# Side-chain swaps in a nanobody against an Acidisoma monooxygenase

The target was antibiotic biosynthesis monooxygenase from Acidisoma.

Target sequence: MIHVVAILTAKIGHRAALLAALNAVIDDVRAEPGCIEYQPVIDLAHSSVKFGADTLVVIEKWQDQAALDAHNQGDALKTFLEAAKHVLAQADVHLMQAPG

Starting nanobody, numbered sequentially along the chain: QVQLVETGGGLVQPGGSLRLSCAASGFLFHLYNMGWARQVPGKGLEWVSYITLFSDTGYQSSVKGRFTISRDNAKSTVYLQMNSLKPEDTAVYYCARVVVTEIPDGVEVDLQYWGQGTQVTVSS

All structures and changes in binding were predicted, not measured.

## 1. p.Asn33Tyr

With p.Asn33Tyr, predicted association with the target deteriorated sharply. In the binder's CDR1 loop, Asn33 had hydrogen-bonded to the backbone of target Ala89. The tyrosine design could not be placed reliably, possibly because the ring was too bulky to replace a small amide beside this strand.

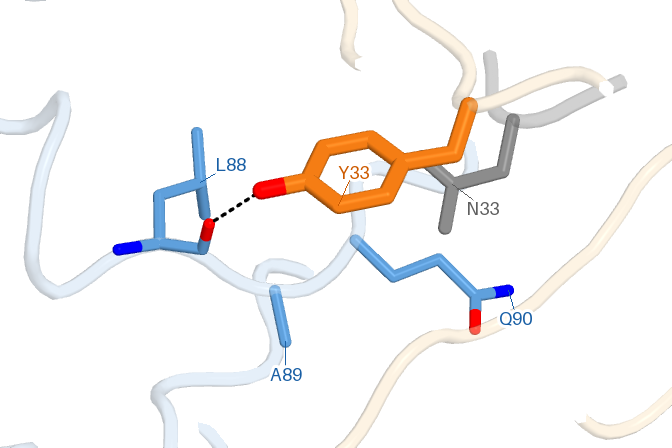
The p.Asn33Tyr swap, with the old side chain gray, the new one orange, and target Leu88, Ala89 and Gln90 blue. Dashes in these pictures mark polar contacts in a single prediction; the discussion ignores those that don't recur across predictions.

## 2. p.Val100Leu

Predicted affinity improved with p.Val100Leu. In CDR3, Val100 had only grazed target Gln90, whereas Leu100 formed a backbone hydrogen bond to it. Leucine may have helped the loop settle against the strand, and this became the best design so far.

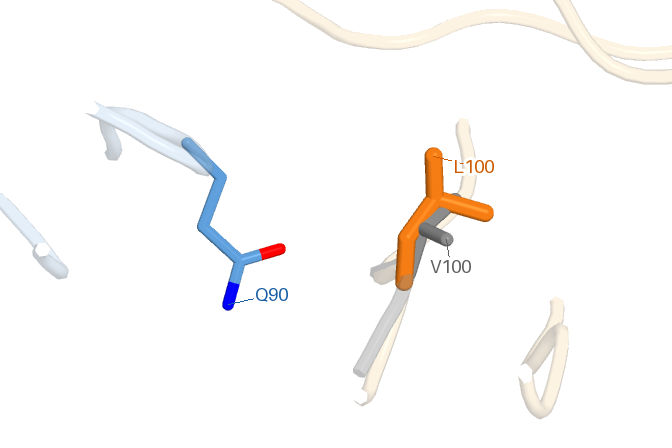
The p.Val100Leu swap beside target Gln90.

## 3. p.Leu28Lys

In the model, p.Leu28Lys appeared to compromise binding severely. Leu28 in CDR1 had rested against target Asn72 and Val93, and no dependable arrangement emerged with lysine. Placing a charge against the nonpolar valine was probably costly.

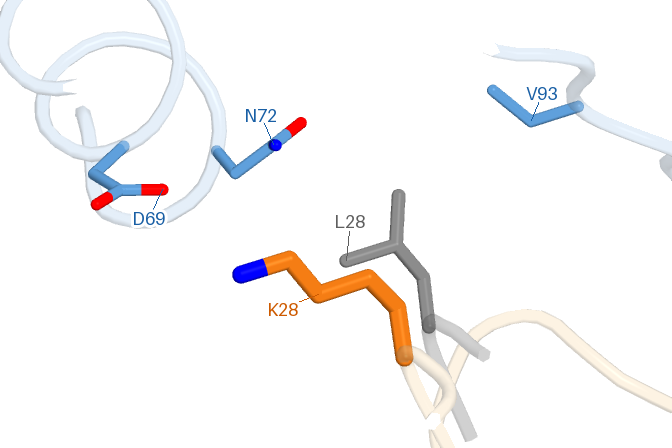
The p.Leu28Lys swap with target Asp69, Asn72 and Val93.

## 4. p.Tyr32Arg

The binder bearing p.Tyr32Arg was predicted to bind far worse than the best design so far. Tyr32 in CDR1 had lain against target Asp92, hydrogen-bonding to it and to the backbone of target Val93. Although arginine complements aspartate in charge, the modelled complex was too uncertain to interpret.

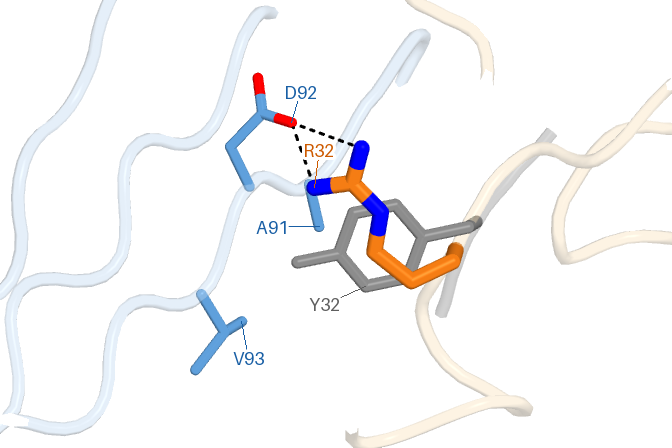
The p.Tyr32Arg swap with target Ala91, Asp92 and Val93.

## 5. p.Asn33Val

Once p.Asn33Val was introduced, the modelled binder held the target much more loosely. Valine brushed target Ala89 and Gln90 but lacked asparagine's hydrogen bond, and binder Leu31 lost its packing against target Leu81. Together with the tyrosine result, this suggested that the position needed a compact polar side chain.

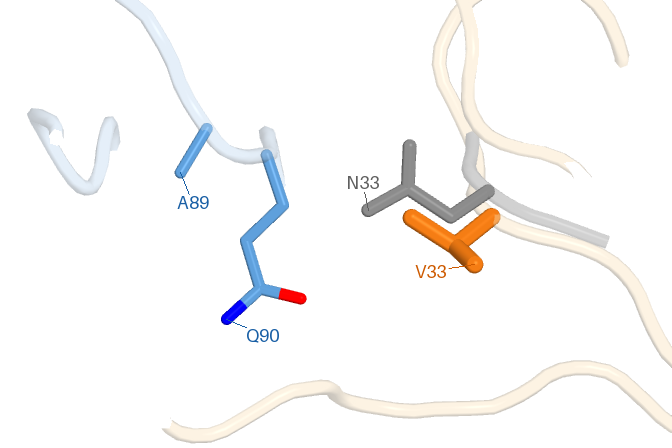
The p.Asn33Val swap beside target Ala89 and Gln90.

## 6. p.Tyr32Thr

Applied to this binder, p.Tyr32Thr was predicted to be detrimental. Threonine kept no stable contact, probably being too short to reach target Asp92 and Val93 as tyrosine had. New packing between binder Glu102 and target Lys11 did not compensate.

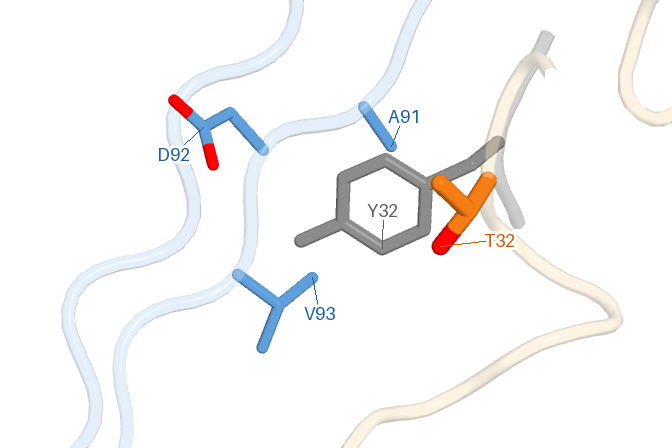
The p.Tyr32Thr swap with target Ala91, Asp92 and Val93.

## 7. p.His30Phe

With p.His30Phe, predicted association improved. His30 in CDR1 had made only glancing contact with target Asn72 and Leu77, whereas phenylalanine nestled against the target's helical residues Leu77 and Leu81. A nonpolar ring plausibly suited these leucines better than the polar imidazole. The swap was carried forward alongside p.Val100Leu.

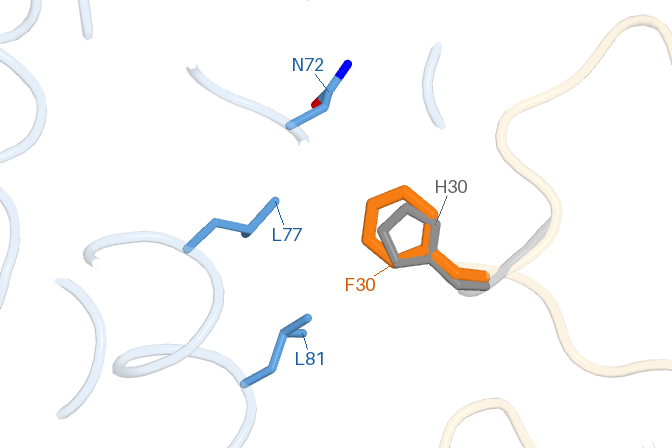
The p.His30Phe swap with target Asn72, Leu77 and Leu81.

## 8. p.Leu53Ile

Computed affinity fell steeply with p.Leu53Ile. Leu53 in CDR2 had lightly touched target Leu88 and Ala89, and isoleucine packed more fully against that leucine. However, binder Leu31 lost contact with target Leu81, and binder Arg97 lost its salt bridge to target Asp92. Branching nearer the backbone may have shifted how the binder sat.

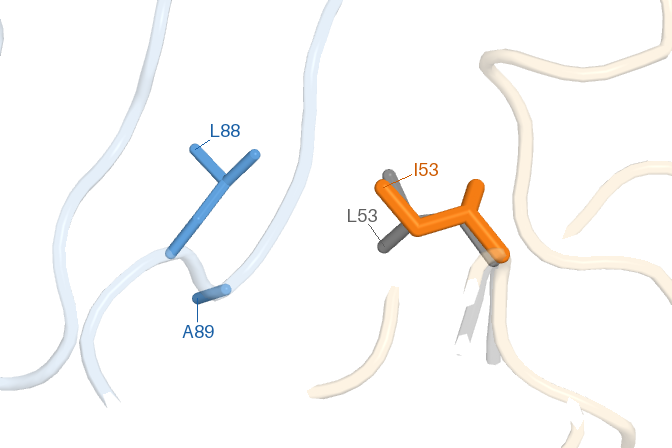
The p.Leu53Ile swap beside target Leu88 and Ala89.

## 9. p.Phe30Ser

In the prediction, p.Phe30Ser appeared to weaken binding greatly. Small, polar serine made no lasting contact where phenylalanine had covered target Leu77 and Leu81. This supported the inference that the helical patch favored a large hydrophobic partner.

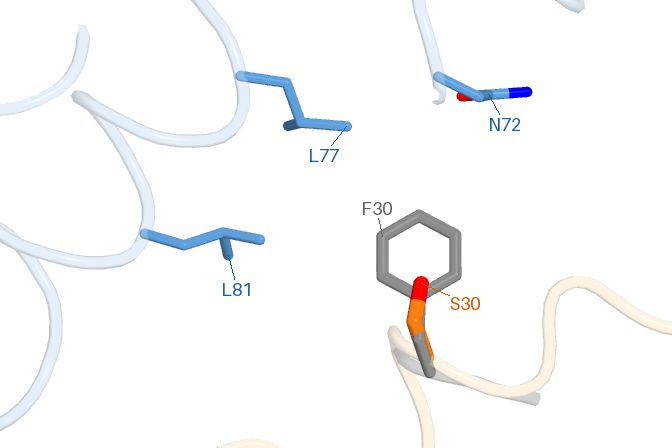
The p.Phe30Ser swap with target Asn72, Leu77 and Leu81.

## 10. p.Glu102Tyr

The binder bearing p.Glu102Tyr was predicted to bind about as well as the best design so far. Glu102 in CDR3 had leaned on target Ile12 and hydrogen-bonded to its backbone, while tyrosine lay against target Lys11 and Ala89. Binder Phe30 also traded target Leu81 for Asn72. The exchanges apparently balanced, and the swap was not kept.

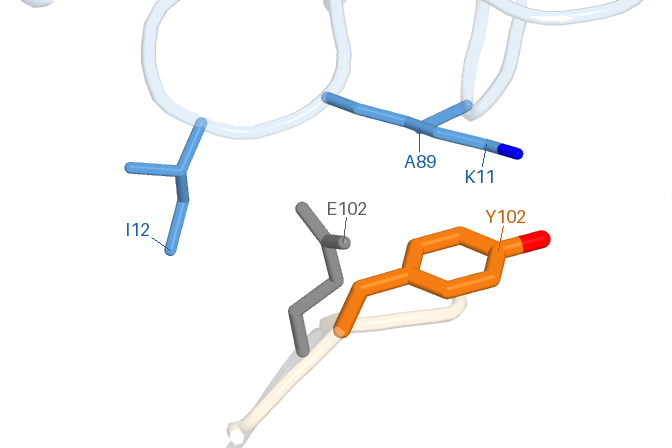
The p.Glu102Tyr swap with target Lys11, Ile12 and Ala89.

## 11. p.Val99Phe

Once p.Val99Phe was introduced, the modelled binder held the target more tightly. In CDR3, phenylalanine preserved valine's packing against target Gln90 and extended it to Asp92, while binder Phe30 gained contact with target Asn72. Broader coverage of the strand probably helped. The swap joined p.His30Phe + p.Val100Leu in the best design so far.

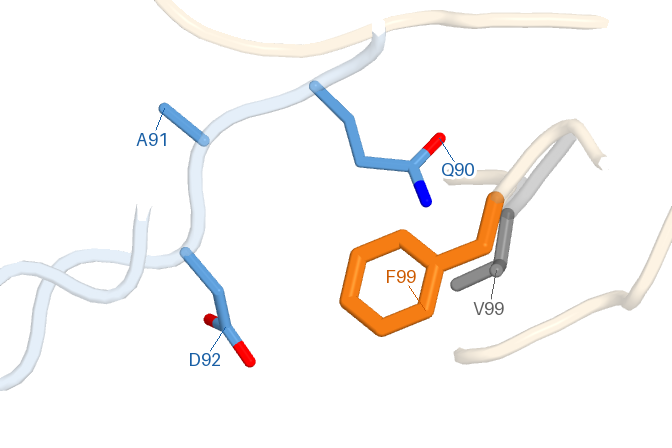
The p.Val99Phe swap with target Gln90, Ala91 and Asp92.

## 12. p.Leu100Ser

The p.Leu100Ser swap was predicted to be detrimental to binding. Serine retained the backbone hydrogen bond to target Gln90, so the contacts did not explain the decline. A larger nonpolar side chain may have supported the loop's shape better.

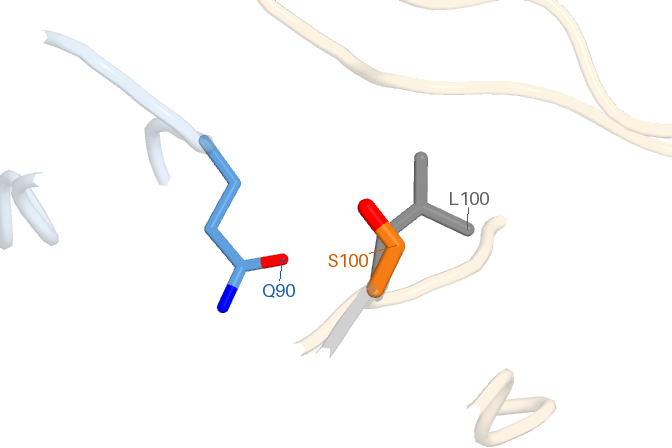
The p.Leu100Ser swap beside target Gln90.

## 13. p.Tyr32Arg

With p.Tyr32Arg, now in a binder carrying Phe30 and Phe99, predicted association deteriorated sharply. Arginine formed a salt bridge to target Asp92 in place of tyrosine's packing and hydrogen bonds. Meanwhile, binder Arg97 lost its own bridge to that aspartate, and binder Phe99 no longer rested against it. The new charge seemingly competed for a partner that was already engaged.

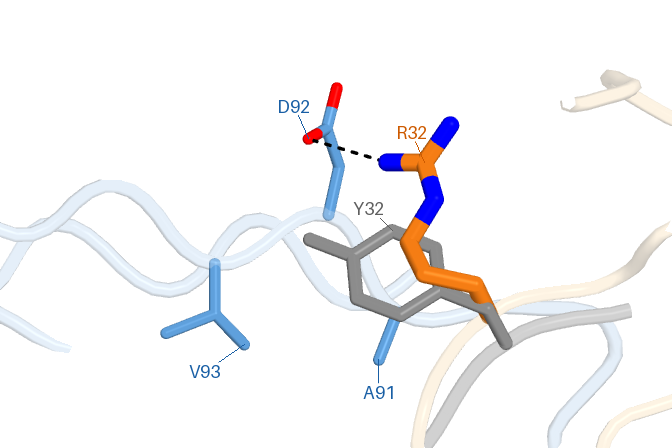
The p.Tyr32Arg swap with target Ala91, Asp92 and Val93.

## 14. p.Phe54Gln

Predicted affinity was heavily compromised by p.Phe54Gln. Phe54 in CDR2 had spanned target Leu81, Lys85 and Leu88, but glutamine kept only the lysine contact. Binder Phe30 also lost contact with target Asn72, although binder Glu102 gained packing against target Ile12. Uncovering the leucines was probably the main cost.

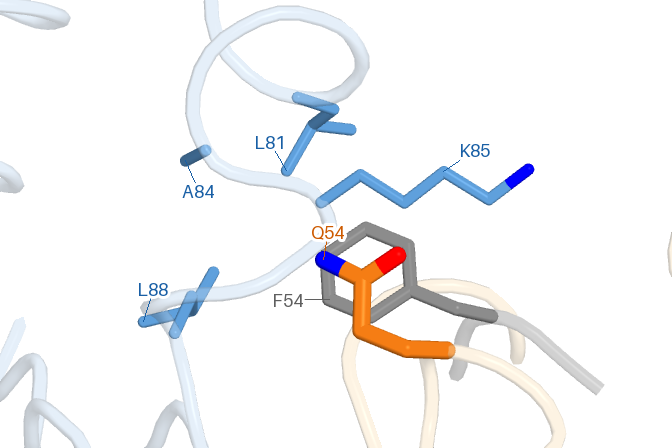
The p.Phe54Gln swap with target Leu81, Ala84, Lys85 and Leu88.

## 15. p.Leu100Ile

In the model, p.Leu100Ile appeared roughly neutral for binding. The backbone hydrogen bond to target Gln90 persisted, and binder Glu102 gained a salt bridge to target Lys11 without evident net benefit. Given the valine and serine results, nonpolar bulk seemed to matter more here than branching. Leucine was retained.

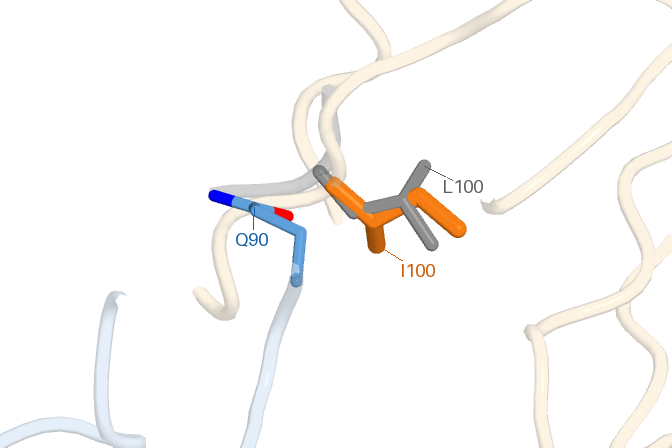
The p.Leu100Ile swap beside target Gln90.

## 16. p.Phe54Tyr

The binder bearing p.Phe54Tyr was expected to bind about as well as the best design so far. Tyrosine kept the ring's packing against target Leu81 and Lys85 and added a hydrogen bond to that leucine's backbone. This may have offset the lost contact with target Leu88. Phenylalanine stayed in place.

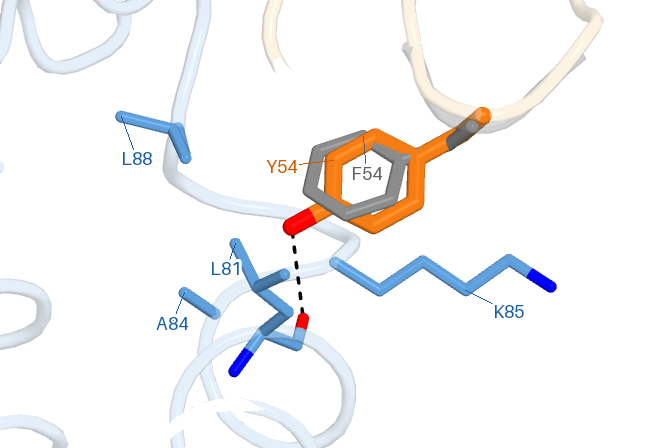
The p.Phe54Tyr swap with target Leu81, Ala84, Lys85 and Leu88.

## 17. p.Phe54Glu

Once p.Phe54Glu was introduced, the modelled binder held the target far more loosely. Glutamate gave up the ring's packing, instead forming a salt bridge to target Lys11 and hydrogen bonds to the backbone and side chain of target His86. Binder Leu53 gained packing against target Leu88 and Gln90. However, binder Phe30 parted from target Asn72 and Leu77, and binder Tyr32 lost its hydrogen bond to target Asp92. The new contacts apparently could not replace an aromatic anchor.

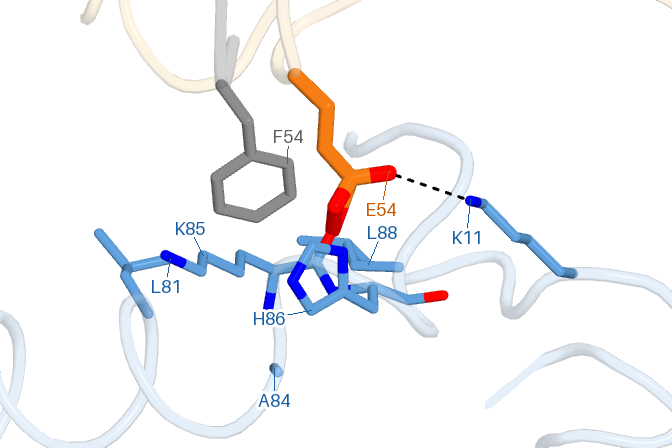
The p.Phe54Glu swap with target Lys11, Leu81, Ala84, Lys85, His86 and Leu88.

## What the predictions favored

The best design overall was p.His30Phe + p.Val99Phe + p.Val100Leu. It was predicted to bind far better than the starting nanobody, and its interface was modelled with confidence.

Final sequence: QVQLVETGGGLVQPGGSLRLSCAASGFLFFLYNMGWARQVPGKGLEWVSYITLFSDTGYQSSVKGRFTISRDNAKSTVYLQMNSLKPEDTAVYYCARVFLTEIPDGVEVDLQYWGQGTQVTVSS

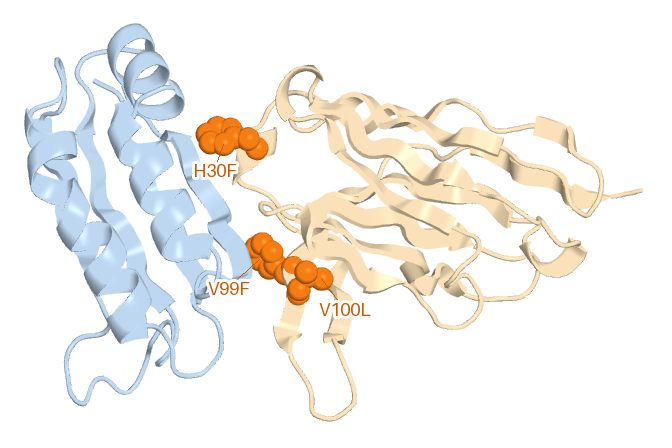
The final complex, with the target pale blue, the binder pale orange and side chains differing from the start as orange spheres.

The predictions favored hydrophobic cover over target Leu77, Leu81 and Leu88. On the binder, this meant phenylalanine at position 30 and phenylalanine or tyrosine at 54, with Leu31 alongside. Along the target strand from Ala89 to Val93, they favored hydrogen bonds from binder Asn33 and Tyr32, packing from Leu28 and Phe99, and leucine or isoleucine at 100. Binder Arg97 supplied a salt bridge there, though neither it nor Leu31 was swapped directly.

Binder changes to avoid included small or polar nonaromatic replacements for the rings at 30 and 54, lysine at 28, arginine or threonine at 32, tyrosine or valine at 33, and isoleucine at 53. Predicted gains came from larger nonpolar side chains that extended the interface while preserving existing contacts, whereas no design that gained a salt bridge improved.